The nanobody covers a patch of a lipocalin/cytosolic fatty-acid binding domain-containing protein from Spizellomycetales. One side of this patch is a helix that exposes valine and isoleucine side chains, and beside it lie more polar loops bearing serine, threonine and lysine.

The target sequence, which may be one domain of the protein: MAVSINDYAGFWTLDSSRTDDYQDVLSAQGVSWVVRKVIANMTITYDITVSKDENGNDVITAVNPKGAKQVFVLDGVSRPDEDSTYGSVAHSATKDANGQVNLTTVSEKNKWKNSGVWTLEENGTVMVRTLSFESPKLTKTFKMTFKKKQ

The starting nanobody: QVQLQESGGGLVQAGGSLRLSCTTSGFTSGNYILSWFRQAPGEEREFVGAIIWIADKTDYADSVKGRFTISRDNAKNTFYLQMNSLKTEDTAVYYCAKSSNAVRDYTKGEADYWGQGTQVTVSS

Predicted starting complex, target first:
């Protein structure tokens, strides 16, 4: 099923009823217990916009209400980023022929890798991120599900 | 690179008040943990307090709780340590620090970036 990259644009809210518990992943990423407790009880949202860079590559920008901003260029090139939650990381992302997004994030400092596949379901109203997390003390596949604001 | 700069230190009499400022550069917004530490001569650096923006929460060492308050001004990329009812044992170099939430214990001096320090001297 082919989808347009523009179908990822919108305001997305985490659907906890269709999201695996990932507290252990946050712990493996070095996130403190205090912050993990907050994340467990907060409504998680992203405002996603899609654009083109000067070379015609698709660019996904995701912003949450607390001011965290992530920019993913879908050209497969690994780029450094400073993330207020995860620290210094590098992102690389691609889009396949079916409109699935592949995003890999690596933390050399905290020694983990998280590889995700984004898919759209329910006529583009549900985004599923299937994540494969790897670190020295934890390897886990888990799912995060988001619903689009109508 | 992120740069941190403290200001507002000085000499104050016991019982007095002083406000320290920490101006950040490089990153203008986000869910960072912003902290204050202090170090007296011959002592190890100790935690004073932190603001955890993602939690809208402040945390203070027992020795300063009720006397010190951390606040922020995002428009100026600045956060503050208001110090009231100062005691001679508060004499120290005060450091601000900034970290992502990927630090296991922000009270133990694990931070990504540190300022250079500002001297606070409380006379009897």
């Amino acid at each position: 099923m082919a989808v347009s990259i523009n179908d990822y644009a919108g305001f997305w809210t985490l659907d906890s009823s269709r999201t695996d518990d990932y507290q252990d992943v946050l712990s493996a990423q070095g996130v403190s217990w205090v912050v993990r407790k907050v994340i467990a009880n907060m409504t998680i949202t992203y405002d996603i916009t899609v654009s083109k860079d000067e070379n015609g590559n698709d660019v996904i920008t995701a912003v949450n209400p607390k001011g965290a901003k992530q920019v993913f260029v879908l050209d497969g090139v690994s780029r450094p980023d400073e993330d207020s939650t995860y620290g210094s990381v590098a992102h690389s992302a691609t889009k396949d022929a079916n409109g699935q997004v592949n995003l890999t994030t690596v933390s050399e400092k905290n020694k983990w890798k998280n590889s995700g596949v984004w898919t759209l379901e329910e006529n583009g109203t549900v985004m599923v991120r299937t994540l494969s997390f790897e670190s020295p003390k934890l390897t886990k596949t888990f799912k995060m599900t988001f619903k689009k604001k109508q | 690179q992120v740069q941190l700069q403290e200001s507002g230190g000085g000499l104050v009499q016991a019982g007095g008040s002083l406000r320290l400022s920490c101006t950040t550069s490089g990153f203008t917004s986000g869910n960072y943990i912003l902290s204050w530490f202090r170090q007296a001569p011959g002592e190890e650096r100790e935690f004073v307090g932190a603001i955890i923006w993602i939690a809208d929460k402040t945390d203070y060492a027992d020795s300063v709780k009720g006397r010190f308050t951390i606040s922020r001004d995002n428009a100026k990329n600045t956060f503050y340590l208001q110090m009231n009812s100062l005691k001679t044992e508060d004499t120290a170099v005060y450091y601000c620090a900034k970290s992502s939430n990927a630090v296991r214990d922000y009270t133990k001096g694990e931070a990504d970036y540190w300022g250079q320090g500002t001297q606070v001297t409380v006379s009897s």

None of these binders has been made or tested, so all structures and binding effects are predictions. Residues are numbered sequentially along each chain, not by an antibody scheme. Each mutant is compared with the parent sequence, the best design up to that point.

## Mutant 1: A55T

Binder A55, in CDR2, rests against V38 on the target's helix. What does A55T do?

The mutant is predicted to bind far worse, and it cannot be placed reliably on the target. Threonine adds a hydroxyl and a branch close to the backbone, which may suit this nonpolar contact poorly.

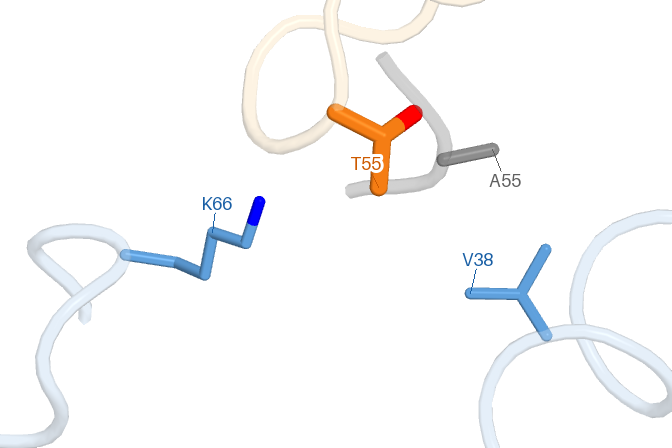
A55T is overlaid on the parent's pose near target V38 and K66, with the old side chain gray, the new one orange and target residues blue. Here and below, any dashes link polar atoms that lie close in one sampled model; the description keeps to bonds found in a majority of the models.

## Mutant 2: V103H

How does V103H fare in CDR3, where the valine's backbone hydrogen-bonds to the backbone of target G30?

The calculation disfavors it and settles on no clear binding mode. Histidine could in principle make the same backbone bond, so the likely trouble is fitting its larger, more polar ring against the target.

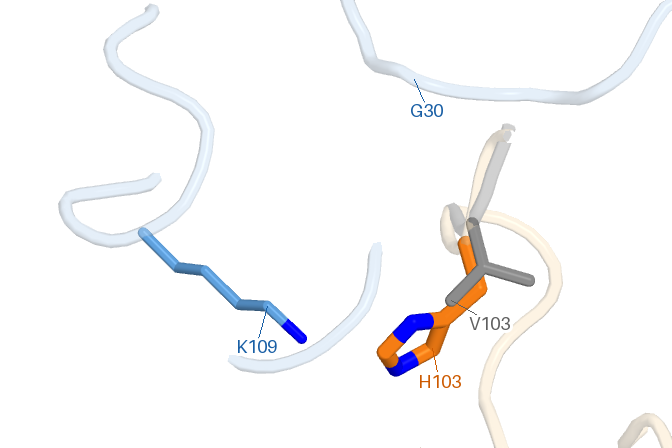
V103H is shown with target G30 and K109.

## Mutant 3: R104Y

Binder R104 hydrogen-bonds to the backbone of target S27, leans on target G30 and lies near the like charge of target R36. What follows from R104Y?

Predicted binding is about the same, and the parent sequence keeps arginine. The tyrosine still lies against target G30 and forms hydrogen bonds with its backbone and with target K137. These gains and the removal of the charge may just offset the lost bond to S27.

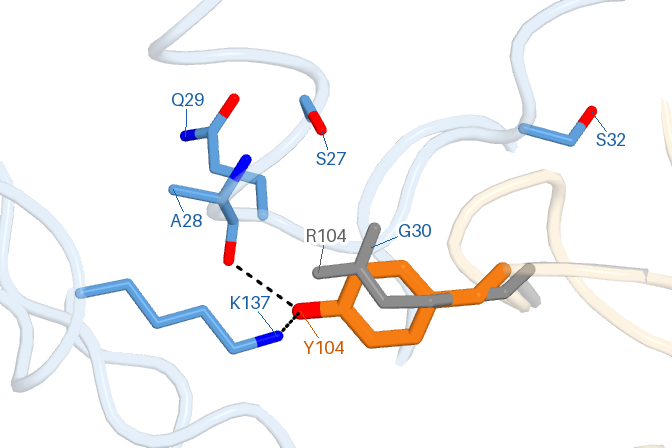
R104Y appears among target S27, G30, S32 and K137.

## Mutant 4: Y113H

What happens with Y113H, at a CDR3 tyrosine that only grazes target E82?

This mutant is predicted to bind worse, with no dependable pose. So light a contact does not explain the loss, though the tyrosine may help support the binder's own loop.

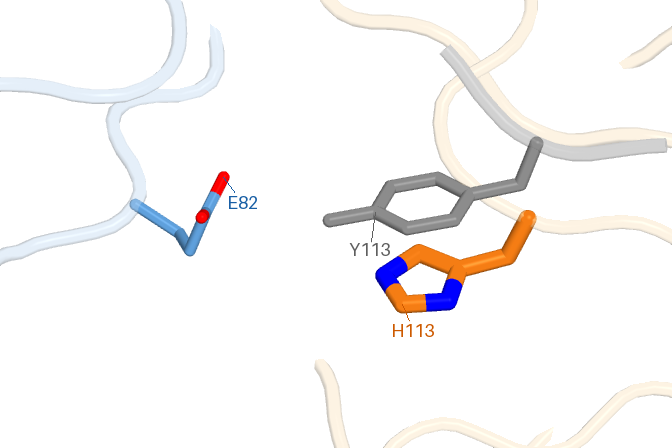
Y113H is drawn beside target E82.

## Mutant 5: G30R

The binder's own G30, in CDR1, brushes target K66, G67 and S84. How does G30R compare?

It is disfavored by the calculation, and its placement is uncertain. A long, positive side chain could crowd these residues or repel target K66, or the loop may need glycine's flexibility.

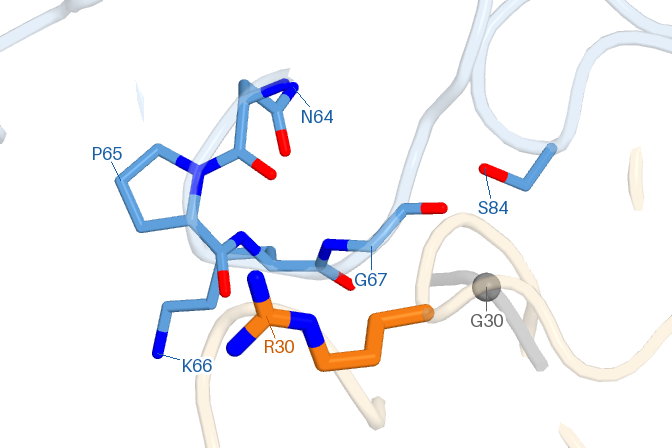
G30R is laid onto the parent's pose near target N64, K66, G67 and S84.

## Mutant 6: Y32N

What is the effect of Y32N, which replaces a CDR1 ring lying against target S84?

Predicted binding is much worse, and no convincing complex emerges. The short, polar asparagine probably cannot replace the ring's packing, whether against the target or within the nanobody.

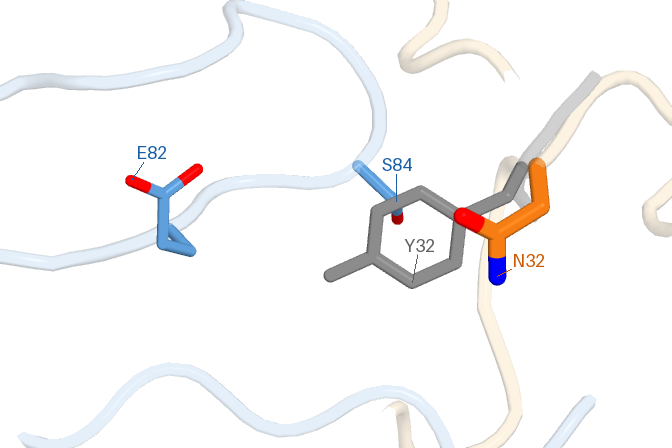
Y32N is shown with target E82 and S84.

## Mutant 7: A102N

Binder A102, in CDR3, shares a backbone hydrogen bond with target T85 and touches target Y86. Where does A102N lead?

The calculation strongly disfavors it and gives no reliable pose. This position lies near the nonpolar face of the target's helix, where an amide might give up water without finding hydrogen-bond partners.

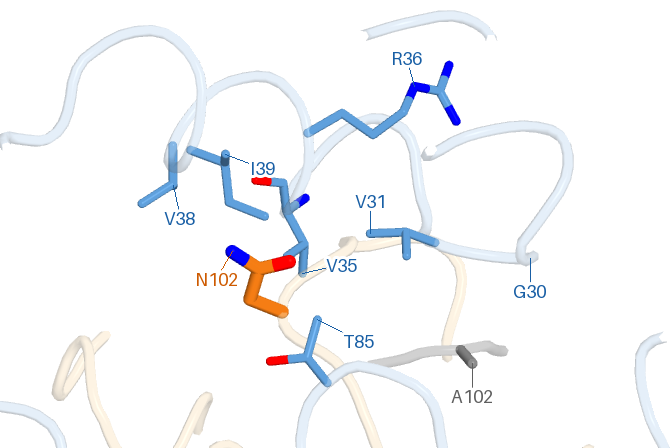
A102N is overlaid on the parent's pose among target V31, V35, I39 and T85.

## Mutant 8: A102L

What if the same alanine, in contact with target T85 and Y86, takes the mutation A102L?

The mutant is predicted to bind better and becomes the parent sequence. Leucine keeps the backbone bond to target T85 and nestles against target V35 and T85. Since the similarly sized asparagine fares badly, nonpolar character probably matters here as well as bulk.

The pose also shifts. Binder G30 gains a backbone hydrogen bond with target K66, while binder N31 leaves K66, bonds to target N64 and settles against target S84. Binder Y32 loses its packing with target S84, as does binder I54 with target V35.

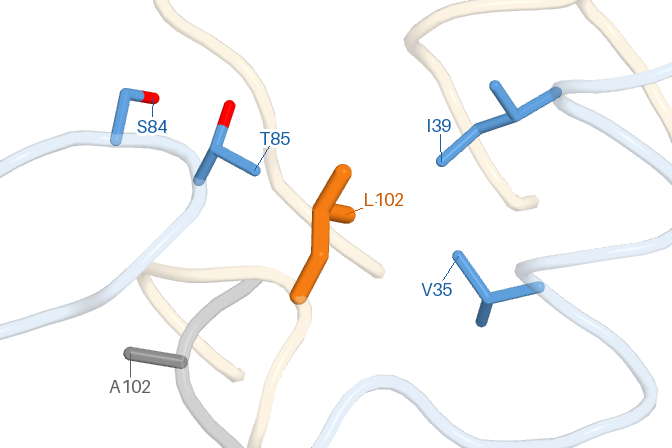
A102L is shown with target V35, I39, S84 and T85, the earlier binder laid onto the new pose.

## Mutant 9: N31S

Binder N31 now hydrogen-bonds to target N64 and T85, and it lies against target S84, bonding to it through the backbone. What does N31S bring?

Binding is predicted to be far worse, with the complex left poorly defined. Serine is also polar, but it is shorter and probably cannot bridge the two partners that asparagine's amide reaches.

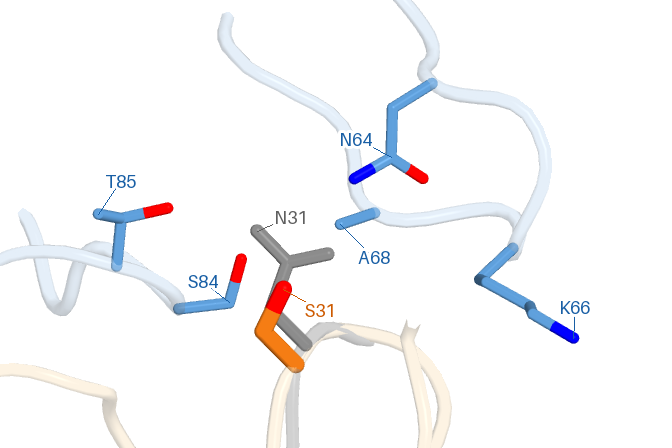
N31S is drawn with target N64, K66, S84 and T85.

## Mutant 10: K57F/R104K

Binder K57, in CDR2, lies on target V38, and binder R104 now sits near the like charge of target K109. How does K57F/R104K do?

The calculation favors the pair, and both mutations enter the parent sequence. Binder F57 keeps the contact with target V38, while K104 remains close to target K109. An aromatic ring plausibly suits the valine better than lysine does, but neither mutation is tried alone, so the credit cannot be assigned.

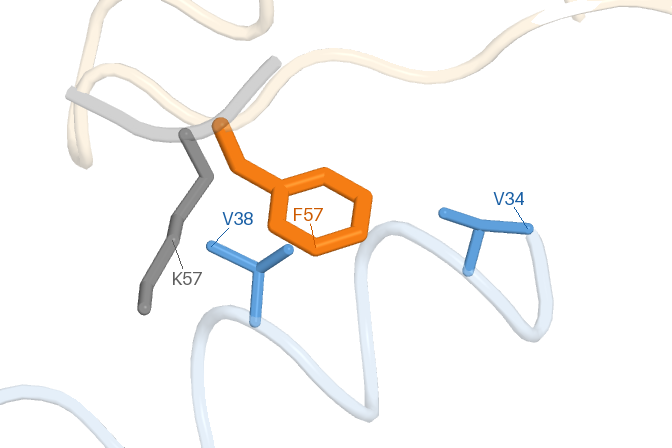
K57F is shown next to target V34 and V38.

## Mutant 11: L102A

Binder L102 contacts target V35 and T85 and bonds to the backbone of T85. What does L102A do in this parent sequence?

The return to alanine is predicted to bind far worse, and no trustworthy pose is found. A methyl group is probably too short to fill the space that leucine occupies between the target's helix and loop.

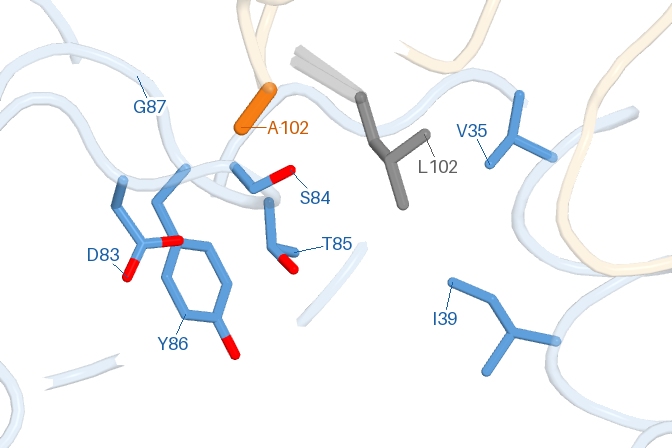
L102A is laid onto the parent's pose near target V35, I39, T85 and Y86.

## Mutant 12: K104G

What comes of K104G, at a binder lysine that sits near target K109?

It is favored by the calculation and carried forward. The glycine makes a backbone hydrogen bond with target G30, and binder Y106 gains contact with target V35. Relief of charge repulsion may help, although R104Y also removes the charge and makes this bond, with no gain in the earlier pose. Glycine's small size or flexibility, or the changed pose, may therefore matter too.

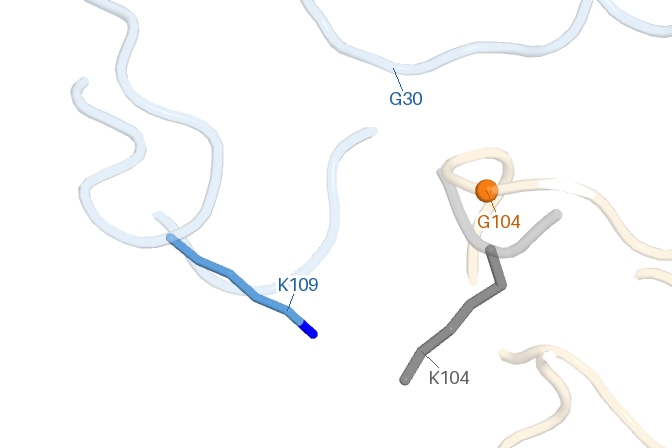
K104G appears with target G30 and K109.

## Mutant 13: G30Y/N101Y

Binder G30 pairs its backbone with that of target K66, and binder N101, in CDR3, lies along target S84, T85 and G87. How does G30Y/N101Y turn out?

The double mutant is strongly disfavored by the calculation and has no well-defined pose. Both positions sit close to the target's loops, where a tyrosine ring may not fit. Either mutation, or both, could be responsible.

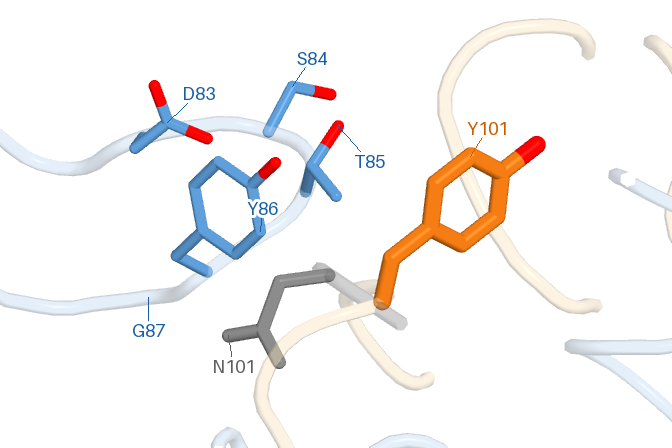
N101Y is overlaid on the parent's pose beside target D83 through G87.

## Mutant 14: G30Y/F57L

What about G30Y/F57L, which changes the glycine bonded to target K66 and the phenylalanine now covering target V34 and V38?

Predicted binding is far worse, and the binder's position is again unclear. Suspicion falls on G30Y, since every mutant that replaces this glycine loses ground. It is never tried alone, however, and leucine may also cover the two valines less fully than a ring does.

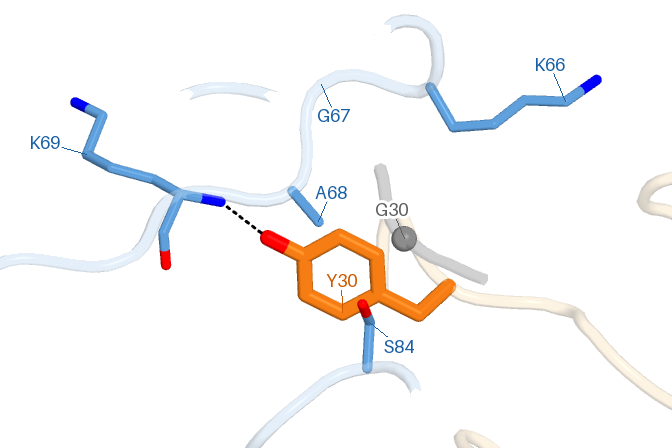
Binder mutation G30Y is shown with target K66, G67, A68, K69 and S84.

## Mutant 15: L102A

With G104 in the parent sequence, binder L102 still contacts target V35 and T85. What does L102A do now?

The calculation disfavors it by a wide margin, so leucine stays. This time there is a pose to inspect: alanine keeps the backbone bond and packing with target T85 but no longer reaches target V35. Binder Y32 regains target S84, while binder W53 loses target K66. The backbone bond alone seems insufficient, which supports a role for leucine's reach to the helix.

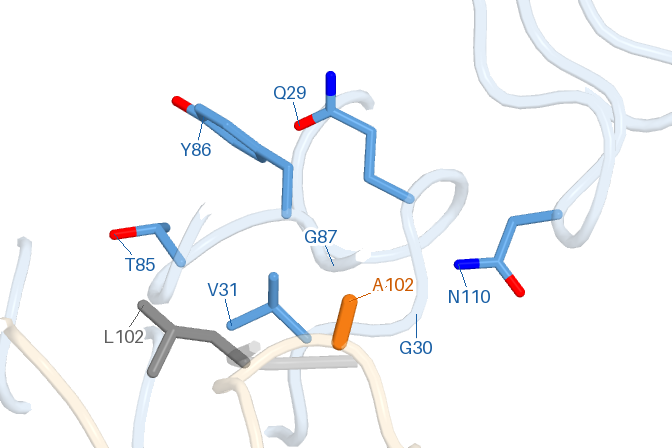
L102A is shown with target G30, V31, T85 and Y86, the parent laid onto the mutant's pose.

## The resulting design

The best design overall is mutant 12, which differs from the start by K57F/A102L/R104G. It is predicted to bind far better than the starting nanobody, though its modelled interface is only moderately certain.

Its sequence: QVQLQESGGGLVQAGGSLRLSCTTSGFTSGNYILSWFRQAPGEEREFVGAIIWIADFTDYADSVKGRFTISRDNAKNTFYLQMNSLKTEDTAVYYCAKSSNLVGDYTKGEADYWGQGTQVTVSS

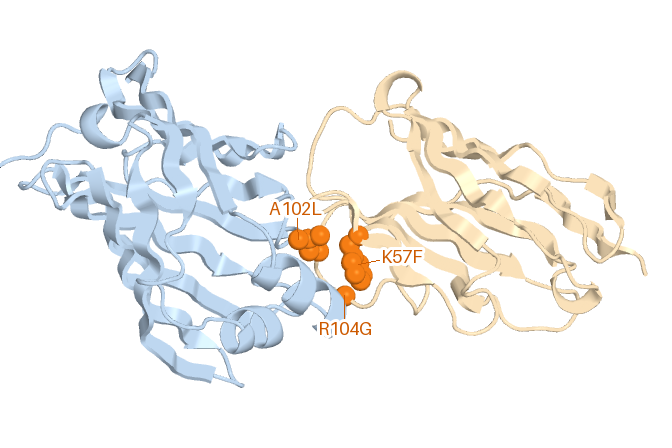
The whole final complex is shown with the target pale blue, the binder pale orange and the side chains changed by K57F/A102L/R104G as orange spheres.

On the target's helix, the predictions favor nonpolar cover. The clearest case is leucine at binder position 102, spanning target V35 and T85, where alanine and asparagine fare worse. Binder I52, F57 and Y106 extend the cover over target V34, V35 and V38, although F57 is favored only as part of a pair and the other two are never varied.

Along the target's loops, the predictions favor hydrogen bonds made by compact residues. Binder N31 links target N64, S84 and T85, while glycines at binder positions 30 and 104 bond to the backbones of target K66 and G30, respectively. Binder W53 and I54 also lie against target K66, and binder D56 forms a salt bridge with it, though no mutant probes these three.

The predictions argue against bulky side chains at binder position 30 and possibly 101, against shortening N31 to serine, and against larger, more polar replacements for A55 and V103. In the starting design they also favor keeping binder Y32 and Y113, so even a residue with little target contact should not be assumed free to change.